Changing a nanobody's side chains against a Nostocales protein

The target was a protein from Nostocales cyanobacteria, annotated as a tetrapyrrole biosynthesis uroporphyrinogen III synthase domain-containing protein. The site was a largely hydrophobic strand surface together with the loop beside it, and the binder was a nanobody of 116 residues. All structures and outcomes described here were computed, and none was measured in an experiment.

Target sequence: MIAYLLQFAQSKLVQFLGANTNCPSRQQFAPQPFPHREPIKHLLIGSPKAVTSTIHHLHLLGYANVADWSPLLPTDNPDEVMSILTRQILMQ

Starting nanobody: QLQLVESGGGLVQAGGSMRLSCAASGTSLIYSMGWHRQAPGKQRELVAKIEGGRIIYDDSVKGRFTISRDNTKNTVYLQMNSLKVEDTAVYYCAAEVTSSFLKRYWGQGTQVTVSS

Predicted structure:
């Protein structure tokens, strides 16, 4: 209920103010009928050392934090482990 | 191969509670376990899962359903409280296993029917 009232009031203010403005920031309030973000899974598979090294490199590049990756998970290959990262990717 | 055995379904009145359990056997390479449900004429949808130490709930069940896991038994539980007629569905246990990819396995499903 309250969310409807706030959304309705905000819509009325935008109509009133929008008649006299060319502010670029107005474009930032476009309706969002579907998701702006989608998930993507990243799987790193290799020796424990190779997976850990790759996670640290991705951290140094600013792609993801070390803690965002799952623990090193055993696989059906005893020489390999898996680590999983799920990110929300902005869709344009 | 992973085998998933569900138990605990049945008929319950609205406002009631029910607990589902799912036991996994055949491998210890389980990354995630959880529950999906499918109502007649609808697509199967996620209810809750435990994945890499995180718990994820669908918005429609938050605050009413609780998922937990007994790691010593590879068993996941779904405690369903404040049940609604809309929760009527076949509930499927699902698990993801690490291999050269994430492989998903499904249980046979258990019917949950909520009467008004």

Residues are numbered sequentially along each chain, without an antibody numbering scheme. The target's strands contributed Lys41, Leu43, Ile45, Met82 and Ile84 to the site, and its loop contributed Ser70, Pro71, Leu73, Pro74, Thr75 and Asp76. Each candidate was made from, and compared with, the best design so far, called the parent.

The first candidate carried Ser100→Val in CDR3, where the serine grazed the target's Ile45 and Asp76. The replacement was predicted to diminish binding and was dropped. The complex could not be modelled with confidence, so any reason is tentative, but a branched, nonpolar side chain may have suited this peripheral position poorly.

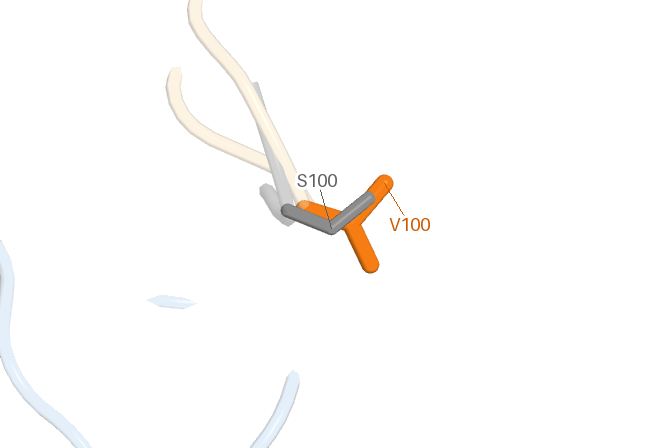
Ser100→Val, with the old side chain gray and the new one orange; target residues, blue in the close-ups, are too distant to appear here. The close-ups each come from a single predicted structure, whose polar contacts are dashed; the text counts only contacts that most of the models share.

Thr98→Leu altered a CDR3 residue that rested against the target's Leu73 and Met82 and hydrogen-bonded to the backbone of Pro74. This candidate was expected to reduce affinity, and threonine stayed. No reliable pose emerged. Leucine is larger and has no hydroxyl, so it may have disturbed both the fit and the hydrogen bond.

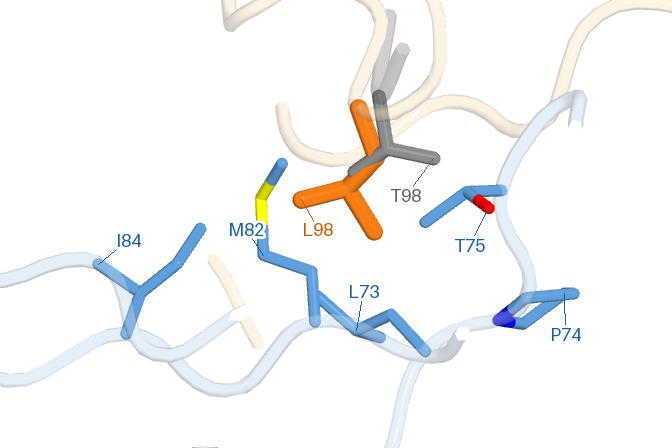
Thr98→Leu laid onto the parent's pose, with target Leu73, Pro74, Thr75, Met82 and Ile84.

Phe101→Gly removed a CDR3 ring that made only light contact with the target's Leu43 and Met82. It was predicted to boost binding, and the candidate became the parent. Glycine brushed the same two residues, so the contacts did not explain the gain. Perhaps the loop settled more easily with less bulk and a freer backbone.

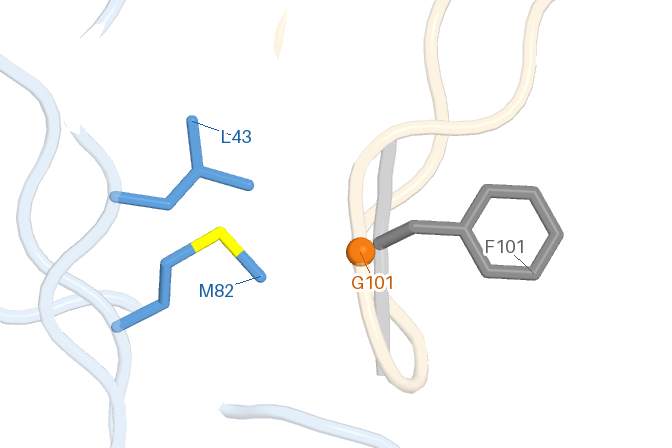
Phe101→Gly beside target Leu43 and Met82.

At the same position, Gly101→Asp replaced the glycine lying by the target's Leu43 and Met82. Reduced affinity was expected, so glycine was kept. The binder could not be placed confidently, but a carboxylate is costly to strip of water, and these nonpolar neighbours would offer little in return.

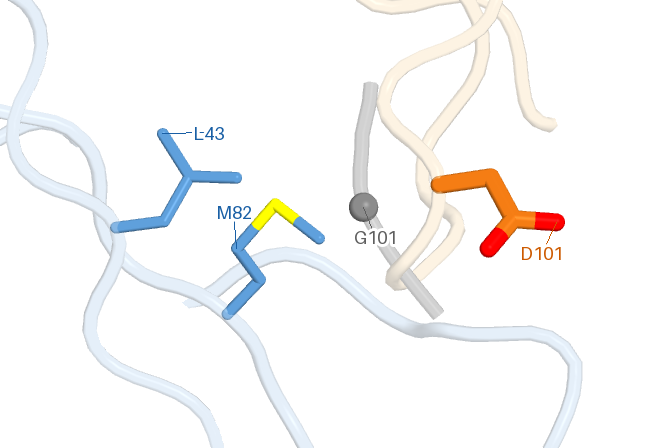
Gly101→Asp on the parent's pose, near target Leu43 and Met82.

Leu29→Ile/Tyr31→Asn changed two CDR1 residues. The leucine lay against the target's Pro74, Thr75 and Asp76, and the tyrosine against Leu73 and Ile84. Together the replacements were predicted to diminish binding sharply, and both were discarded. There was no trustworthy structure. Losing the aromatic ring was a plausible cause, although the two effects could not be separated.

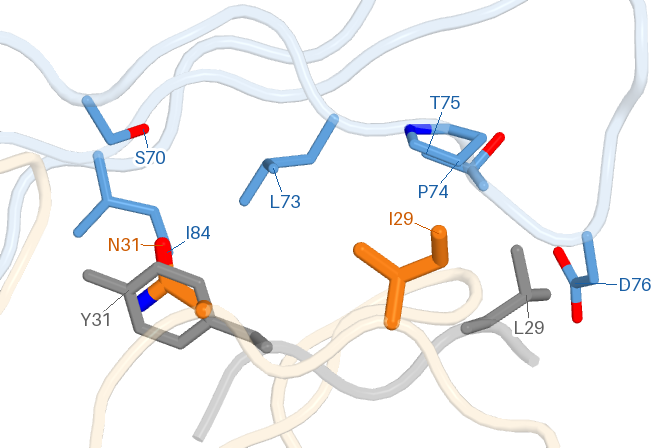
Leu29→Ile/Tyr31→Asn with target Ser70, Leu73 to Asp76, and Ile84.

Ser99→Thr added a methyl group to a CDR3 residue that skimmed the target's Thr75, Asp76 and Met82. Predicted affinity was essentially unchanged, and the parent stood. Threonine sat more firmly against Asp76, which showed that a closer contact need not bring a computed gain.

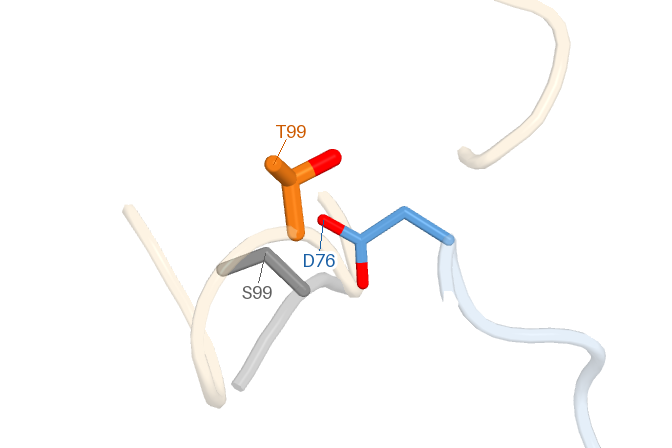
Ser99→Thr next to target Asp76.

In Leu29→Thr/Tyr31→Val, smaller residues replaced the leucine on the target's Pro74 to Asp76 stretch and the tyrosine on Leu73 and Ile84. The pair was expected to reduce affinity and was not kept. Its pose was uncertain. Either shorter side chain, or both, may have covered too little of the hydrophobic surface.

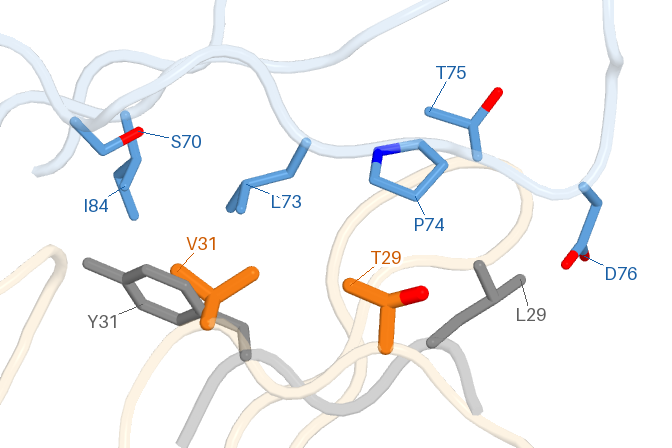
Leu29→Thr/Tyr31→Val with target Ser70, Leu73 to Asp76, and Ile84.

Ser99→Gly/Gly101→Phe trimmed the serine near the target's Thr75, Asp76 and Met82 and restored the ring where glycine grazed Leu43 and Met82. This combination was predicted to diminish binding, leaving the parent in place. No dependable complex was obtained. The result agreed with the earlier preference for Gly101, but the share due to position 99 was unknown.

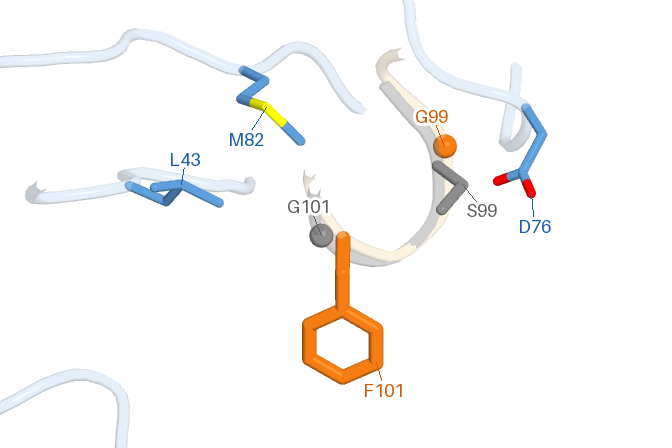
Ser99→Gly/Gly101→Phe with target Leu43, Asp76 and Met82.

Tyr31→Ile, made alone, exchanged the ring on the target's Leu73 and Ile84 for a branched aliphatic group. It was expected to reduce affinity greatly and was set aside. Although its contacts could not be established, the result suggested that hydrophobicity was not enough here, and that the ring's reach or flat shape mattered.

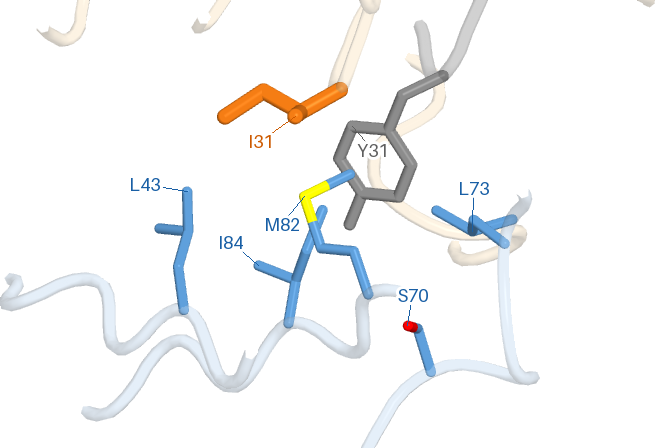
Tyr31→Ile among target Leu43, Ser70, Leu73, Met82 and Ile84.

Tyr31→Phe removed only the hydroxyl from the same ring over the target's Leu73 and Ile84. The prediction was diminished binding, though less severely than with isoleucine, and tyrosine remained. The hydroxyl therefore seemed to contribute, but with no confident structure and no hydrogen-bond partner identified, its role stayed unexplained.

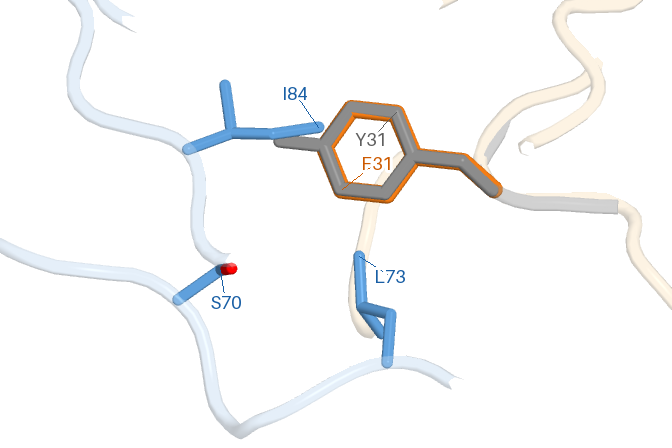
Tyr31→Phe with target Ser70, Leu73 and Ile84.

Ser100→Val was then made in the Gly101 parent, where the serine still lightly touched the target's Ile45 and Asp76. It was again predicted to diminish binding and was dropped. The pose remained unresolved, and removing the neighbouring ring had apparently not made valine acceptable.

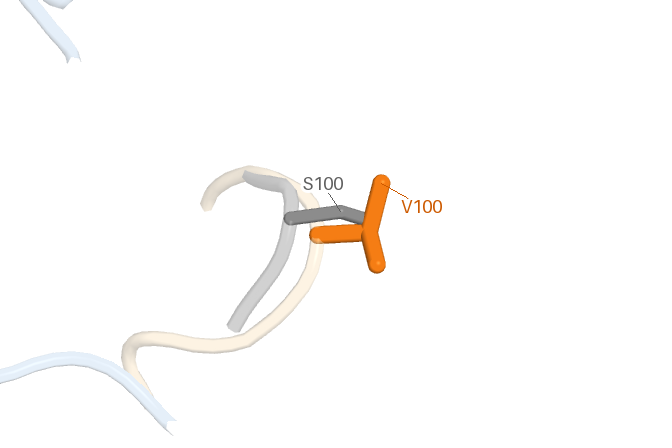
Ser100→Val on the parent's pose, with no target residue near enough to draw.

Tyr31→Val/Ser100→Met replaced both the ring against the target's Leu73 and Ile84 and the serine bordering Ile45 and Asp76. A large reduction in affinity was expected, and neither was retained. The candidate had no reliable placement. Its outcome matched the other losses of Tyr31, although methionine may also have contributed.

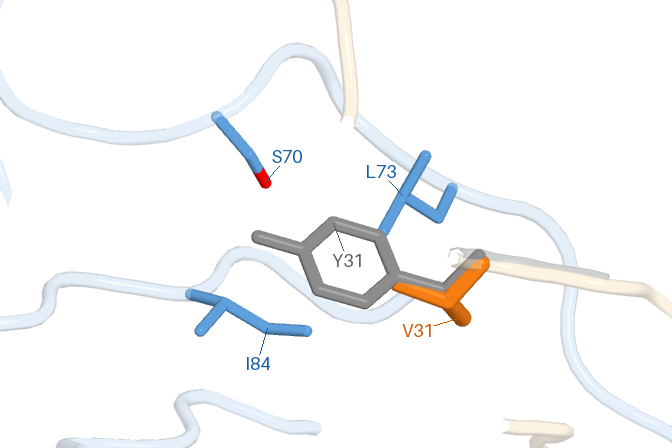
The Tyr31→Val replacement on the parent's pose, with target Ser70, Leu73 and Ile84.

Leu29→Phe/Gly101→Leu enlarged two residues, the first lying on the target's Pro74, Thr75 and Asp76 and the second just reaching Leu43 and Met82. The candidate was predicted to diminish binding strongly and was rejected. No pose could be trusted. Larger residues had already fared worse than glycine at 101, but a paired change could not establish what either replacement did alone.

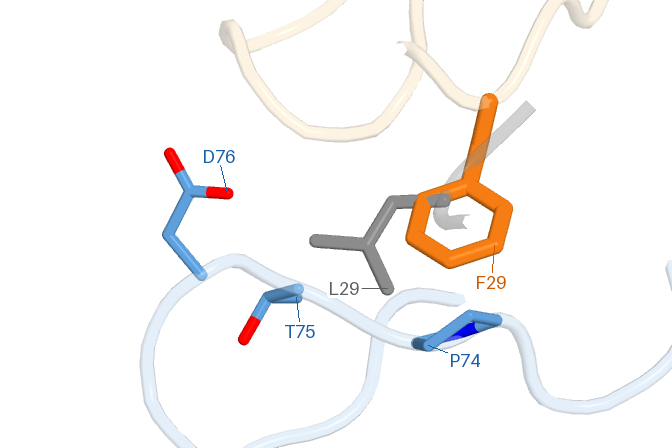
The Leu29→Phe replacement beside target Pro74, Thr75 and Asp76.

Leu102→Lys changed a CDR3 residue nestled against the target's Lys41, Leu43 and Ile84. It was expected to reduce affinity substantially, so leucine stayed. The geometry was uncertain, but lysine would probably bring a positive charge close to Lys41 while giving up compact hydrophobic packing.

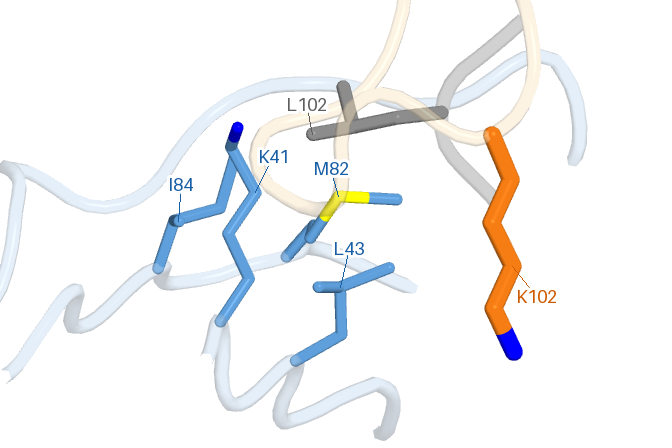
Leu102→Lys on the parent's pose, with target Lys41, Leu43, Met82 and Ile84.

Gly52→Leu/Gly53→Asp gave side chains to two CDR2 positions that had no consistent contact with the target. The pair was predicted to boost binding greatly, and this candidate became the parent. Leu52 now lightly touched the target's Ser70, Pro71 and Leu73, while Asp53 made no lasting contact. The leucine may have extended the hydrophobic interface, and replacing two glycines may have steadied CDR2, but neither replacement could be credited separately.

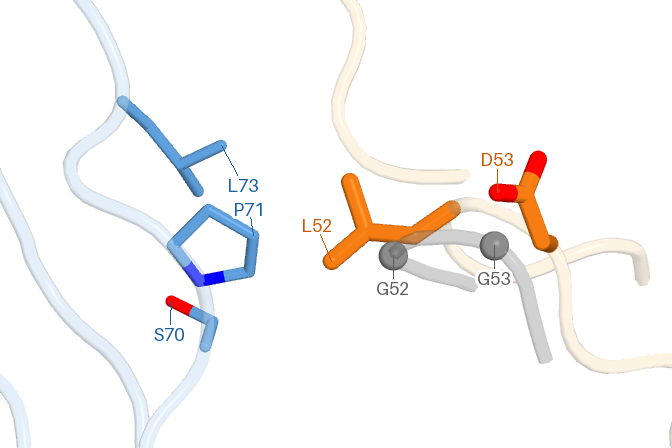
Gly52→Leu/Gly53→Asp with target Ser70, Pro71 and Leu73.

Gly101→Pro constrained the backbone where glycine skirted the target's Leu43, Ile45 and Met82. The expected effect was reduced affinity, and glycine was retained. Proline kept those light contacts. Elsewhere, the binder's Glu96 gained a salt bridge to the target's Lys41, but the binder's Arg104 also came near that lysine. Repulsion between like charges, or lost backbone freedom, may have outweighed the new ion pair.

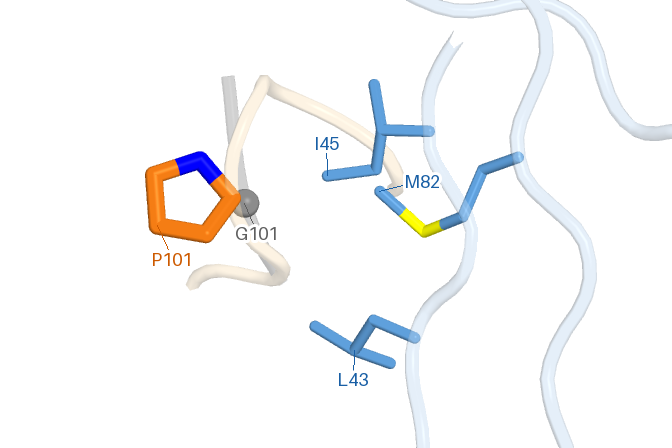
Gly101→Pro with target Leu43, Ile45 and Met82.

Thr98→Arg replaced the threonine that sat on the target's Leu73 and Met82 and bonded to the Pro74 backbone. It was predicted to diminish binding severely and went no further. No convincing pose was found. A long, charged side chain probably could not fit this compact, mostly nonpolar spot.

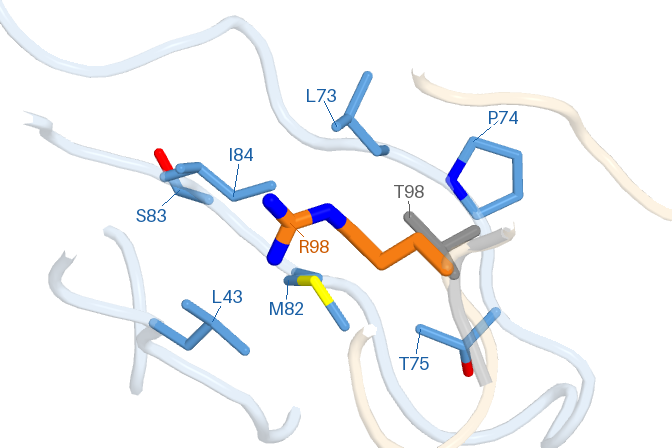
Thr98→Arg on the parent's pose, with target residues including Leu73, Pro74, Met82 and Ile84.

Leu29→Phe was next made by itself, at the leucine that lay along the target's Pro74, Thr75 and Asp76. It was expected to enhance affinity, and the candidate became the parent. The ring pressed against Leu73 and Pro74, a shift toward the more hydrophobic part of the target loop that plausibly explained the gain. In hindsight, Leu101 was the likelier liability in the earlier pair, although CDR2 had also changed since then.

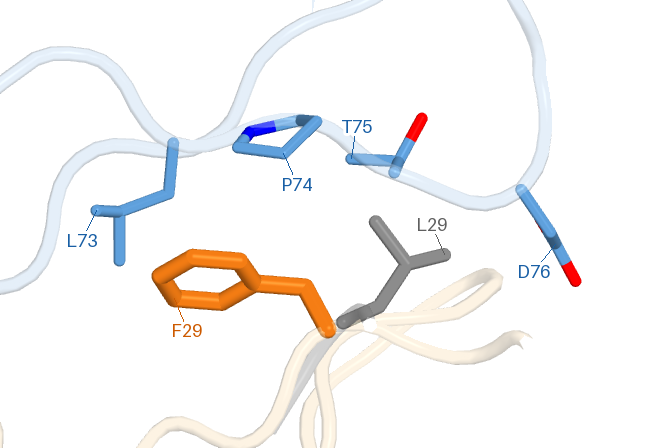
Leu29→Phe with target Leu73, Pro74, Thr75 and Asp76.

Thr98→Ile put a similarly branched, nonpolar residue in place of the threonine that contacted the target's Leu73 and Met82 and hydrogen-bonded to Pro74. This was predicted to diminish binding sharply, and the parent was kept. Isoleucine lay against Leu73, Thr75 and Met82, and the binder's Ser99 and Ser100 gained backbone hydrogen bonds with the target's Asp76, but the bond to Pro74 was gone. As leucine and arginine had also fared worse, threonine's small size and hydrogen bond seemed to matter more than added contacts.

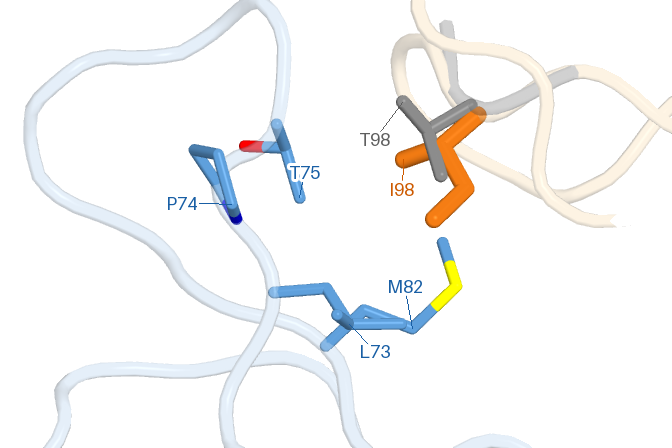
Thr98→Ile, with the parent laid onto the new pose, beside target Leu73, Pro74, Thr75 and Met82.

The best design overall carried Leu29→Phe/Gly52→Leu/Gly53→Asp/Phe101→Gly. Together these replacements were expected to enhance affinity greatly over the starting nanobody, and the interface was modelled with moderate confidence.

Final nanobody: QLQLVESGGGLVQAGGSMRLSCAASGTSFIYSMGWHRQAPGKQRELVAKIELDRIIYDDSVKGRFTISRDNTKNTVYLQMNSLKVEDTAVYYCAAEVTSSGLKRYWGQGTQVTVSS

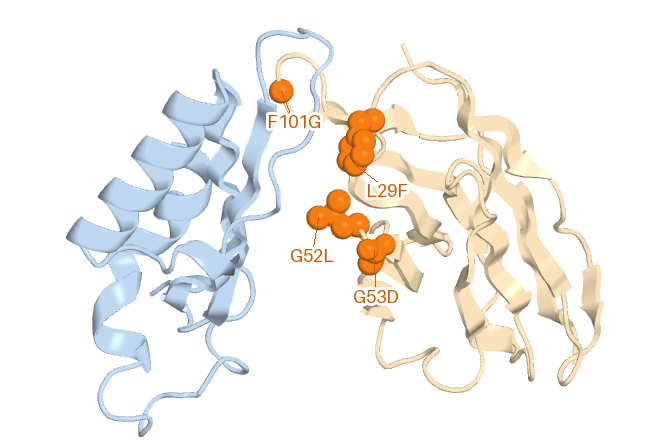
The whole final complex, with the target pale blue, the binder pale orange and the side chains that differ from the start as orange spheres.

The predictions favored a binder that surrounded the target's Leu73. Four binder residues met it in the final model: Phe29, which also covered the target's Pro74; Tyr31, which also covered Ile84; Leu52, which arrived together with Asp53; and Thr98, which also met Met82 and hydrogen-bonded to the Pro74 backbone. The binder's Leu102 completed the interface against the target's Lys41 and Ile84. The preferred side chains were thus an aromatic ring at 29, tyrosine in particular at 31, the leucine and aspartate pair at 52 and 53, a small hydrogen-bonding threonine at 98 and a nonpolar leucine at 102. Between the CDR3 anchors, the predictions accepted serine or threonine at 99 and favored serine at 100 and glycine at 101. They disfavored every replacement tried for Tyr31 or Thr98, valine at 100, bulk, charge or rigidity at 101, and a positive charge at 102 beside the target's Lys41.